# Varying a minibinder against ribosomal RNA large subunit methyltransferase H

The target was bacterial ribosomal RNA large subunit methyltransferase H.

Target sequence: MKVHIVAVGKLKNGYVAEGVKDYYERIKHYIPITMVETKQENPFNMTTKEGFHIVLDAQGKLMTSEEFASFIEDLLTTQSNDVYFYIGGPEGFSEAFKNNAQMRISLSLMTFPHELARLFFLEQLYRALTIIKGEKYHK

Starting binder sequence: SNPNAPLPPEIQAEFRRLLRRLQRKYANAPPEYRAALRLAGRLFDRRSIIQFLREVIALPGFTPEFKRDLRELLRIAKR

This is the structural model for those sequences.
Amino acid sequence: MKVHIVAVGKLKNGYVAEGVKDYYERIKHYIPITMVETKQENPFNMTTKEGFHIVLDAQGKLMTSEEFASFIEDLLTTQSNDVYFYIGGPEGFSEAFKNNAQMRISLSLMTFPHELARLFFLEQLYRALTIIKGEKYHK
Amino acid sequence: SNPNAPLPPEIQAEFRRLLRRLQRKYANAPPEYRAALRLAGRLFDRRSIIQFLREVIALPGFTPEFKRDLRELLRIAKR
């Protein structure tokens, strides 16, 4: 099982790009992962690709970091298909696109600009993996 | 000073001391608070730290107290 991050839009801020790269490389030590940037505001892969599709959405099911860690652990242990996380661009996703996903989740009550949302998601995914492995994530 | 360089050593030490204190203060805060502090600690150069802190302080969801704490980090980074 591989995790795919499908993110809409290019990163214009250098510090965001550096942070995203740093967390992505750290996550690769724990799980098979890929990350793809696309210009398609509503990527077509969801409806034609076998897998478990999850959309990041402010109106989705809110999870704490501990709940997200448990969710990731359940996926890693029970899901045979690849897992896809979709992170929207500045315009967000259509309701139609979001409704095609198996889940819509949120990791914060706050609405982030799209670049910070991507960075925040990767930070939270990394934290989830450290929680699963019983490691401390200190800074 | 060069904005693409790391914080000068004495400034970095002060920044890290406050950052560690804030991480303890907000240890039980919602994940966005904890993530903001972790991200601040992982950025390398002065410019990136300043840009990040300014963007986070501008977000409407954080409490005034947290924003005041981030502004103190920002003041240190700008020295």

All structures and effects on binding described here were predicted by a computer model, not measured in a laboratory.

## Variant 1

The starting binder, the first reference, received glutamine 12 to glutamate, arginine 34 to proline and leucine 59 to threonine. Gln12 had no steady contact, Arg34 lay near target Arg127, and Leu59 rested on target Met110, Phe112 and Pro113.

In silico, affinity was about the same, and the reference was kept. Thr59 retained only target Phe112, but new contacts from binder Tyr33 and Phe62 may have compensated.

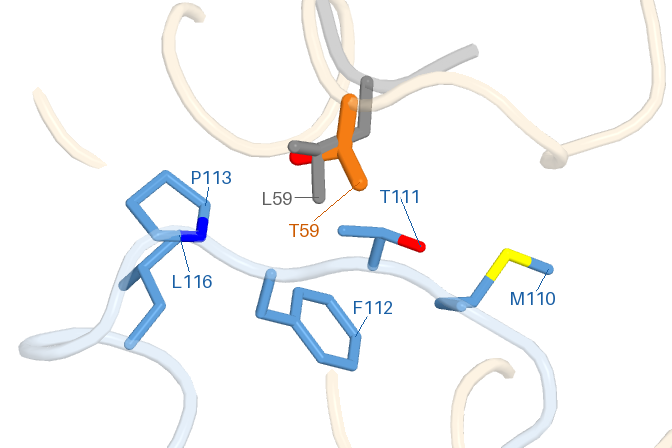
Leucine 59 to threonine near target Met110 and Phe112, with the old side chain gray, the new one orange and target residues blue. In every panel, a dashed line is a polar contact in that particular model; a bond that most other predictions lack is treated as absent in the text.

## Variant 2

The mutations were proline 31 to alanine, arginine 38 to methionine and glutamate 55 to arginine. Pro31 grazed the target, Arg38 formed a salt bridge with target Glu123, and Glu55 hydrogen-bonded to target Tyr15.

This presumably made the binder far inferior to the reference. No reliable pose emerged, so disruption of those polar contacts was only a possible cause.

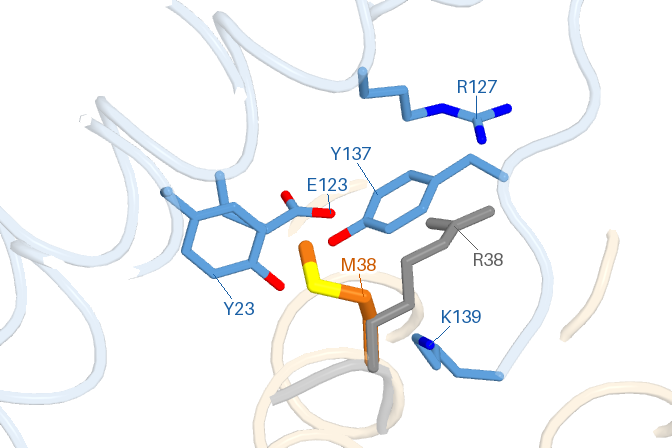
Arginine 38 to methionine, overlaid on the reference pose near target Glu123 and Arg127.

## Variant 3

This variant combined alanine 35 to tyrosine, glycine 61 to isoleucine and phenylalanine 62 to leucine. Ala35 sat against target Phe120, while Phe62 and, faintly, Gly61 touched target Met110.

Predicted binding went down sharply. The binder could not be placed with confidence, perhaps because tyrosine needed more room than position 35 offered.

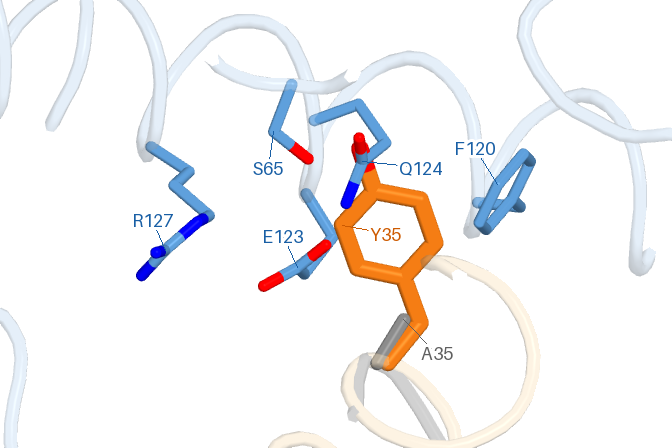
Alanine 35 to tyrosine, overlaid on the reference pose near target Phe120 and Glu123.

## Variant 4

Next came leucine 39 to isoleucine, glutamine 51 to asparagine and glutamate 55 to aspartate. Leu39 touched target Tyr23, Leu119 and Glu123, and the other two met target Tyr15.

Modelled binding improved greatly, and this variant became the reference. Ile39 also reached target Phe120, both shortened side chains kept their contacts, and binder Leu43 and the Phe44 backbone engaged target Glu18. The helices may have seated more snugly, though no single mutation could be credited.

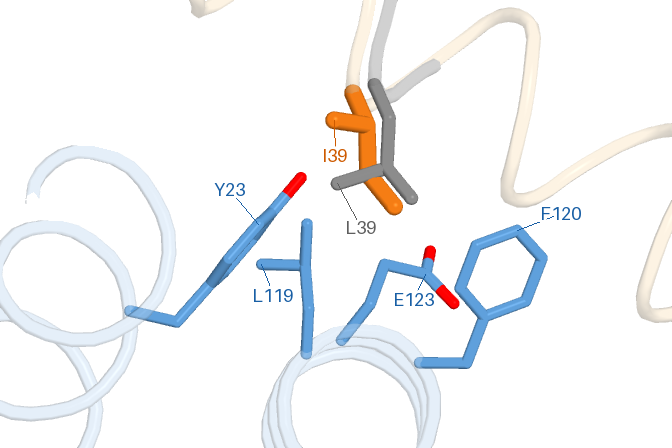
Leucine 39 to isoleucine among target Tyr23, Leu119, Phe120 and Glu123.

## Variant 5

The reference received alanine 35 to leucine, arginine 42 to histidine and leucine 59 to phenylalanine. Ala35 touched target Phe120 and Glu123; Arg42 met target Tyr23, Arg26 and Tyr137; Leu59 covered the target's hydrophobic patch around Phe112.

In silico, affinity fell steeply. No dependable pose was available to explain this, although enlarging two closely packed side chains may have caused crowding.

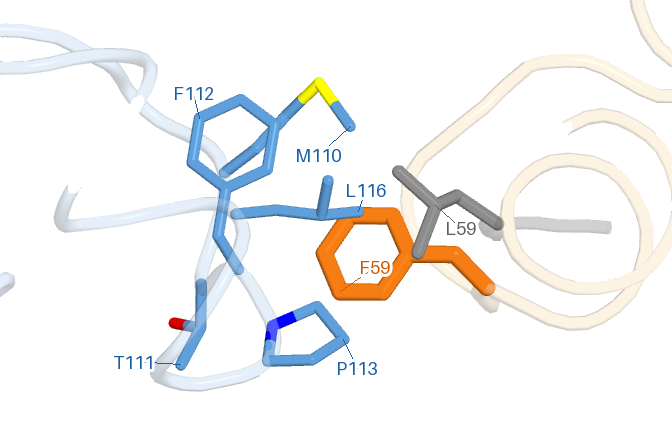
Leucine 59 to phenylalanine beside target Met110, Phe112 and Pro113.

## Variant 6

The mutations were isoleucine 39 to lysine, leucine 43 to histidine and leucine 59 to tryptophan. Ile39 nestled among target Tyr23, Leu119, Phe120 and Glu123; Leu43 touched target Tyr15 and Glu18; Leu59 lay on the target's Phe112 patch.

The binder was predicted to be far inferior to the reference. Its placement was uncertain, but burying lysine's charge among mostly hydrophobic neighbours was one plausible cost.

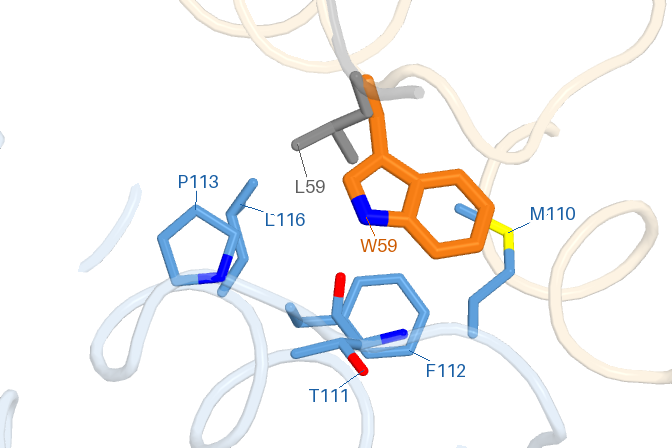
Leucine 59 to tryptophan, overlaid on the reference pose near target Phe112 and Leu116.

## Variant 7

Here alanine 35 to leucine accompanied leucine 43 to glutamine and phenylalanine 62 to tyrosine. Ala35 contacted target Phe120 and Glu123, Leu43 met target Tyr15 and Glu18, and Phe62 touched target Met110.

Computed binding went down markedly. Leu35 and Tyr62 kept those partners, but Gln43 only grazed the target, and binder Ile39 lost target Phe120 and Glu123. The larger Leu35 may have propped its helix away from the surface.

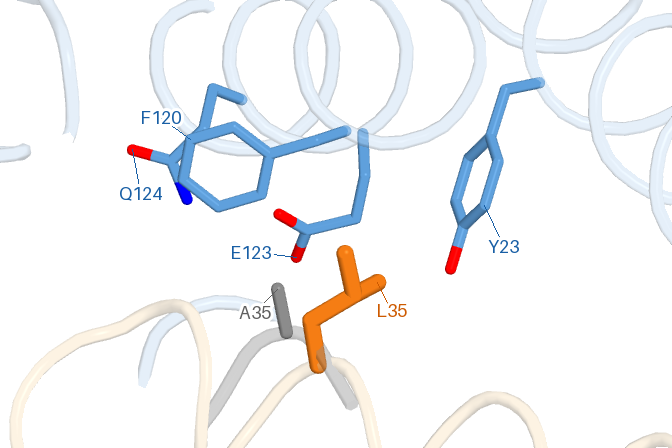
Alanine 35 to leucine beside target Phe120 and Glu123.

## Variant 8

This variant paired isoleucine 39 to leucine with arginine 42 to histidine. Both old residues touched target Tyr23, with Ile39 also reaching target Phe120 and Arg42 reaching target Arg26 and Tyr137.

Predicted binding worsened greatly. His42 hydrogen-bonded to target Asp22 but lost target Arg26 and Tyr137, and Leu39 lost target Phe120. The contacts with target Glu18 that binder Leu43 and Phe44 had gained in variant 4 also vanished, suggesting that isoleucine helped seat this region.

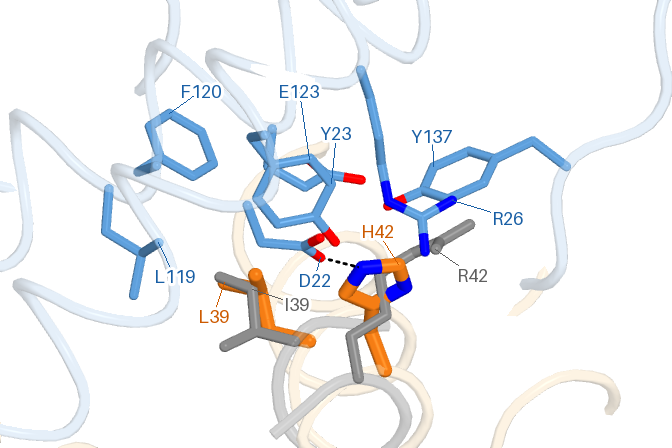
Arginine 42 to histidine and isoleucine 39 to leucine near target Asp22, Tyr23 and Phe120.

## Variant 9

Next came serine 48 to aspartate, alanine 58 to serine and leucine 59 to histidine. Ser48 touched target Tyr15 and hydrogen-bonded to target Glu18, Ala58 had no steady partner, and Leu59 covered the target's Phe112 patch.

In silico, affinity was much lower. Asp48 lost the hydrogen bond, and His59 bonded to the backbone of target Thr111 but gave up target Pro113 and Leu116. Repulsion between acids and poorer hydrophobic coverage may both have contributed.

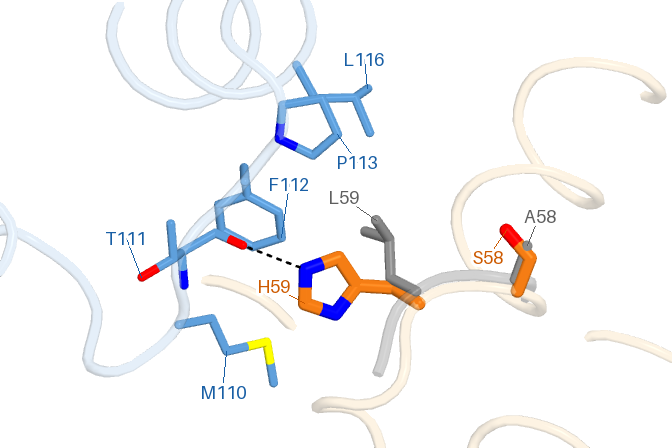
Leucine 59 to histidine and alanine 58 to serine near target Met110, Thr111 and Phe112.

## Variant 10

The mutations were arginine 38 to leucine and aspartate 45 to arginine. Arg38 bonded to the backbone of target Tyr137 and Lys139 and lay near target Arg127, while Asp45 sat near target Glu18.

This presumably made the binder superior, and it became the reference. Leu38 rested on target Tyr137, Arg45 made no steady contact, and binder Arg42 formed a salt bridge with target Asp22. Removing two like-charge pairings was a likely benefit.

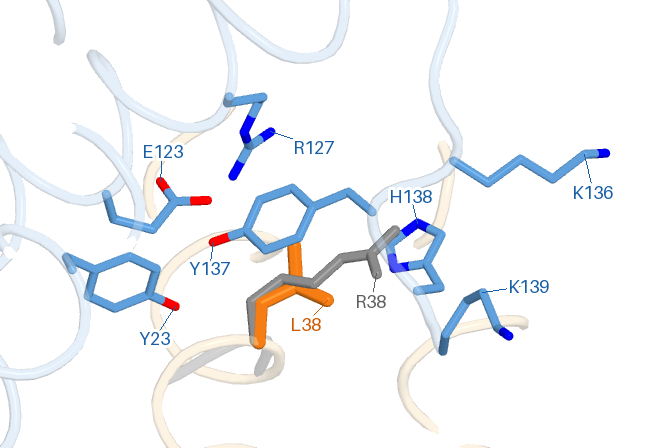
Arginine 38 to leucine near target Glu123, Arg127 and Tyr137.

## Variant 11

This variant combined arginine 34 to glutamine, leucine 38 to arginine and phenylalanine 52 to tyrosine. The old residues touched target Arg127, Tyr137 and Tyr15, respectively.

Predicted binding went up, making this the reference. Gln34 had no steady contact, Arg38 formed a salt bridge with target Glu123, and Tyr52 spanned target Tyr15, Leu116 and Leu119. The broader packing probably helped, and Arg38 may have been easier to accommodate once position 34 was neutral.

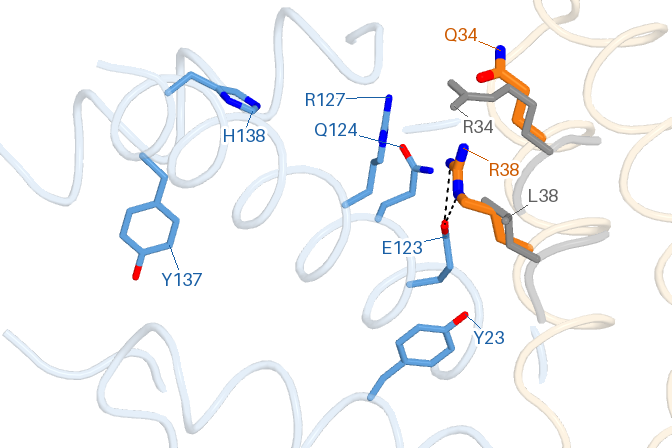
Leucine 38 to arginine and arginine 34 to glutamine near target Glu123 and Arg127.

## Variant 12

The reference received alanine 36 to glutamate, aspartate 55 to glycine and phenylalanine 62 to tyrosine. Ala36 touched target Phe120, Asp55 hydrogen-bonded to target Tyr15, and Phe62 met target Met110.

Modelled binding worsened severely, leaving no trustworthy pose. A charge against an aromatic ring may have been costly, as may glycine, which offers no side chain and tends to destabilize helices.

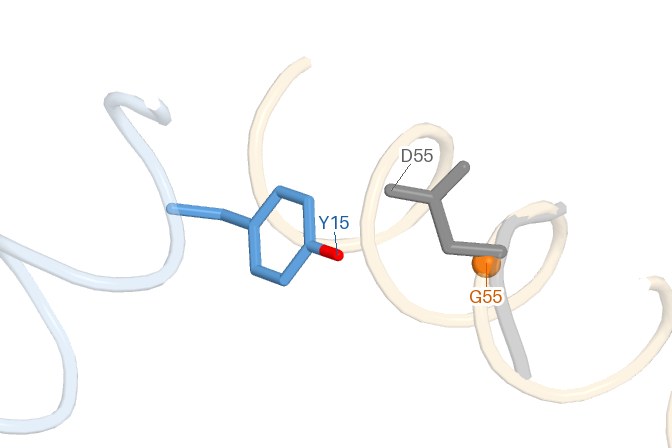
Aspartate 55 to glycine, overlaid on the reference pose beside target Tyr15.

## Variant 13

Leucine 43 to glutamine was paired with tyrosine 52 to phenylalanine. Leu43 leaned on target Glu18, and Tyr52 on target Tyr15, Leu116 and Leu119.

In silico, affinity was lower. Phe52 traded the two target leucines for target Phe120, Gln43 made only glancing contact, and binder Phe44 and Arg45 lost their backbone bonds to target Glu18. Either mutation could have been responsible.

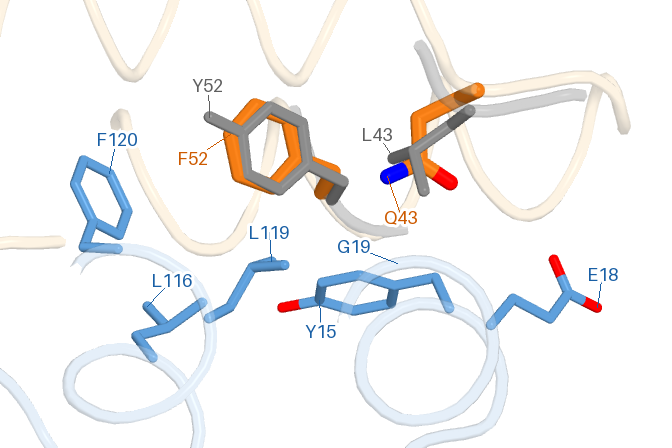
Tyrosine 52 to phenylalanine and leucine 43 to glutamine near target Tyr15, Glu18 and Leu119.

## Variant 14

The mutations were alanine 5 to glycine, asparagine 51 to glutamate and tyrosine 52 to phenylalanine. Ala5 had no steady contact, Asn51 touched target Tyr15, and Tyr52 spanned target Tyr15, Leu116 and Leu119.

The binder was presumably inferior to the reference. Glu51 and Phe52 touched only target Tyr15, and binder Arg38 lost its salt bridge. This second decline with Phe52 suggested a preference for tyrosine, although neither variant isolated it.

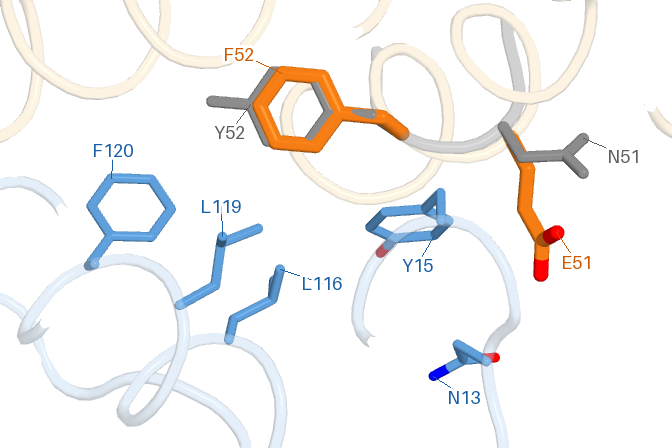
Tyrosine 52 to phenylalanine and asparagine 51 to glutamate near target Tyr15 and Leu116.

## Variant 15

Next came leucine 43 to glutamate, arginine 45 to asparagine and phenylalanine 62 to lysine. Leu43 and Arg45 contacted target Glu18, and Phe62 rested on target Met110.

Computed binding went down steeply, and the pose was unresolved. Placing an acid beside another acid, and a charge against methionine, were plausible causes.

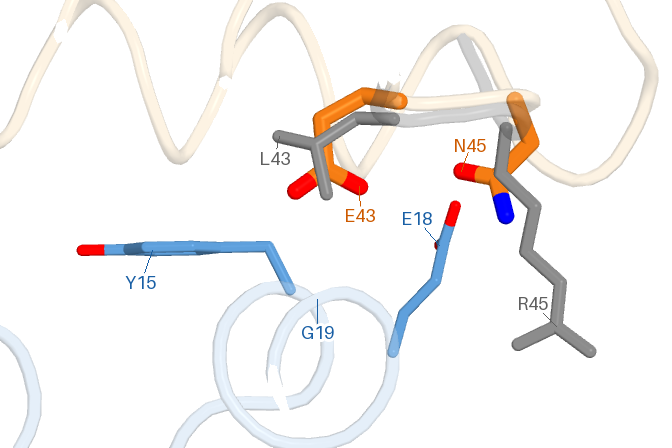
Leucine 43 to glutamate and arginine 45 to asparagine, overlaid on the reference pose near target Tyr15 and Glu18.

## Variant 16

This variant combined arginine 45 to asparagine, serine 48 to phenylalanine and proline 60 to tyrosine. Ser48 and the Arg45 backbone hydrogen-bonded to target Glu18, while Pro60 brushed target Met110.

Predicted binding worsened. Phe48 lay against target Gly14, Tyr15 and Glu18, but Asn45 and Tyr60 made little contact. The added packing apparently did not repay the two lost hydrogen bonds.

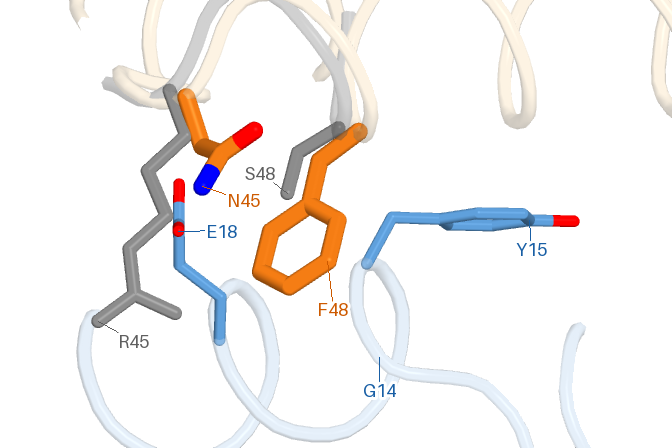
Serine 48 to phenylalanine and arginine 45 to asparagine near target Gly14, Tyr15 and Glu18.

## What the predictions favored

Variant 11 was the best overall, with far better predicted binding than the start. It carried the mutations of variants 4, 10 and 11, leaving Gln34, Ile39, Arg45, Asn51, Tyr52 and Asp55 as the net changes.

Final binder sequence: SNPNAPLPPEIQAEFRRLLRRLQRKYANAPPEYQAALRIAGRLFRRRSIINYLRDVIALPGFTPEFKRDLRELLRIAKR

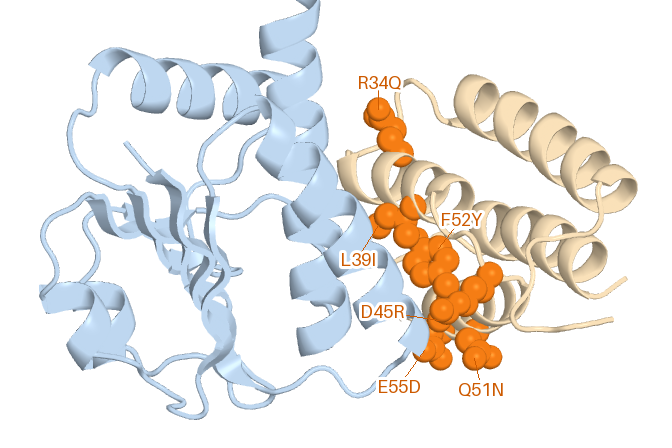
The final complex, with the target pale blue, the binder pale orange and side chains that differ from the start as orange spheres.

Because mutations came in groups, the preferences at single positions remained inferences. On the binder's second helix, the predictions favored small alanines at 35 and 36 and a branched isoleucine at 39 against target Phe120. Arginines at 38 and 42 supplied salt bridges to target Glu123 and Asp22, although leucine was also accepted at 38.

Around target Tyr15, they favored tyrosine at binder position 52 and short polar residues at 51 and 55. Target Glu18 was best served by binder Leu43, Ser48 and the backbone at 44 and 45. Hydrophobic Leu59 and Phe62 covered the target's Met110 and Phe112 patch, with threonine tolerated at 59.

The predictions argued against bulk at binder position 35, aromatic rings at 59, polar replacements at 43, and charges at 36, 39 or 62. They also favored avoiding acids near target Glu18 and surplus positive charge near target Arg127.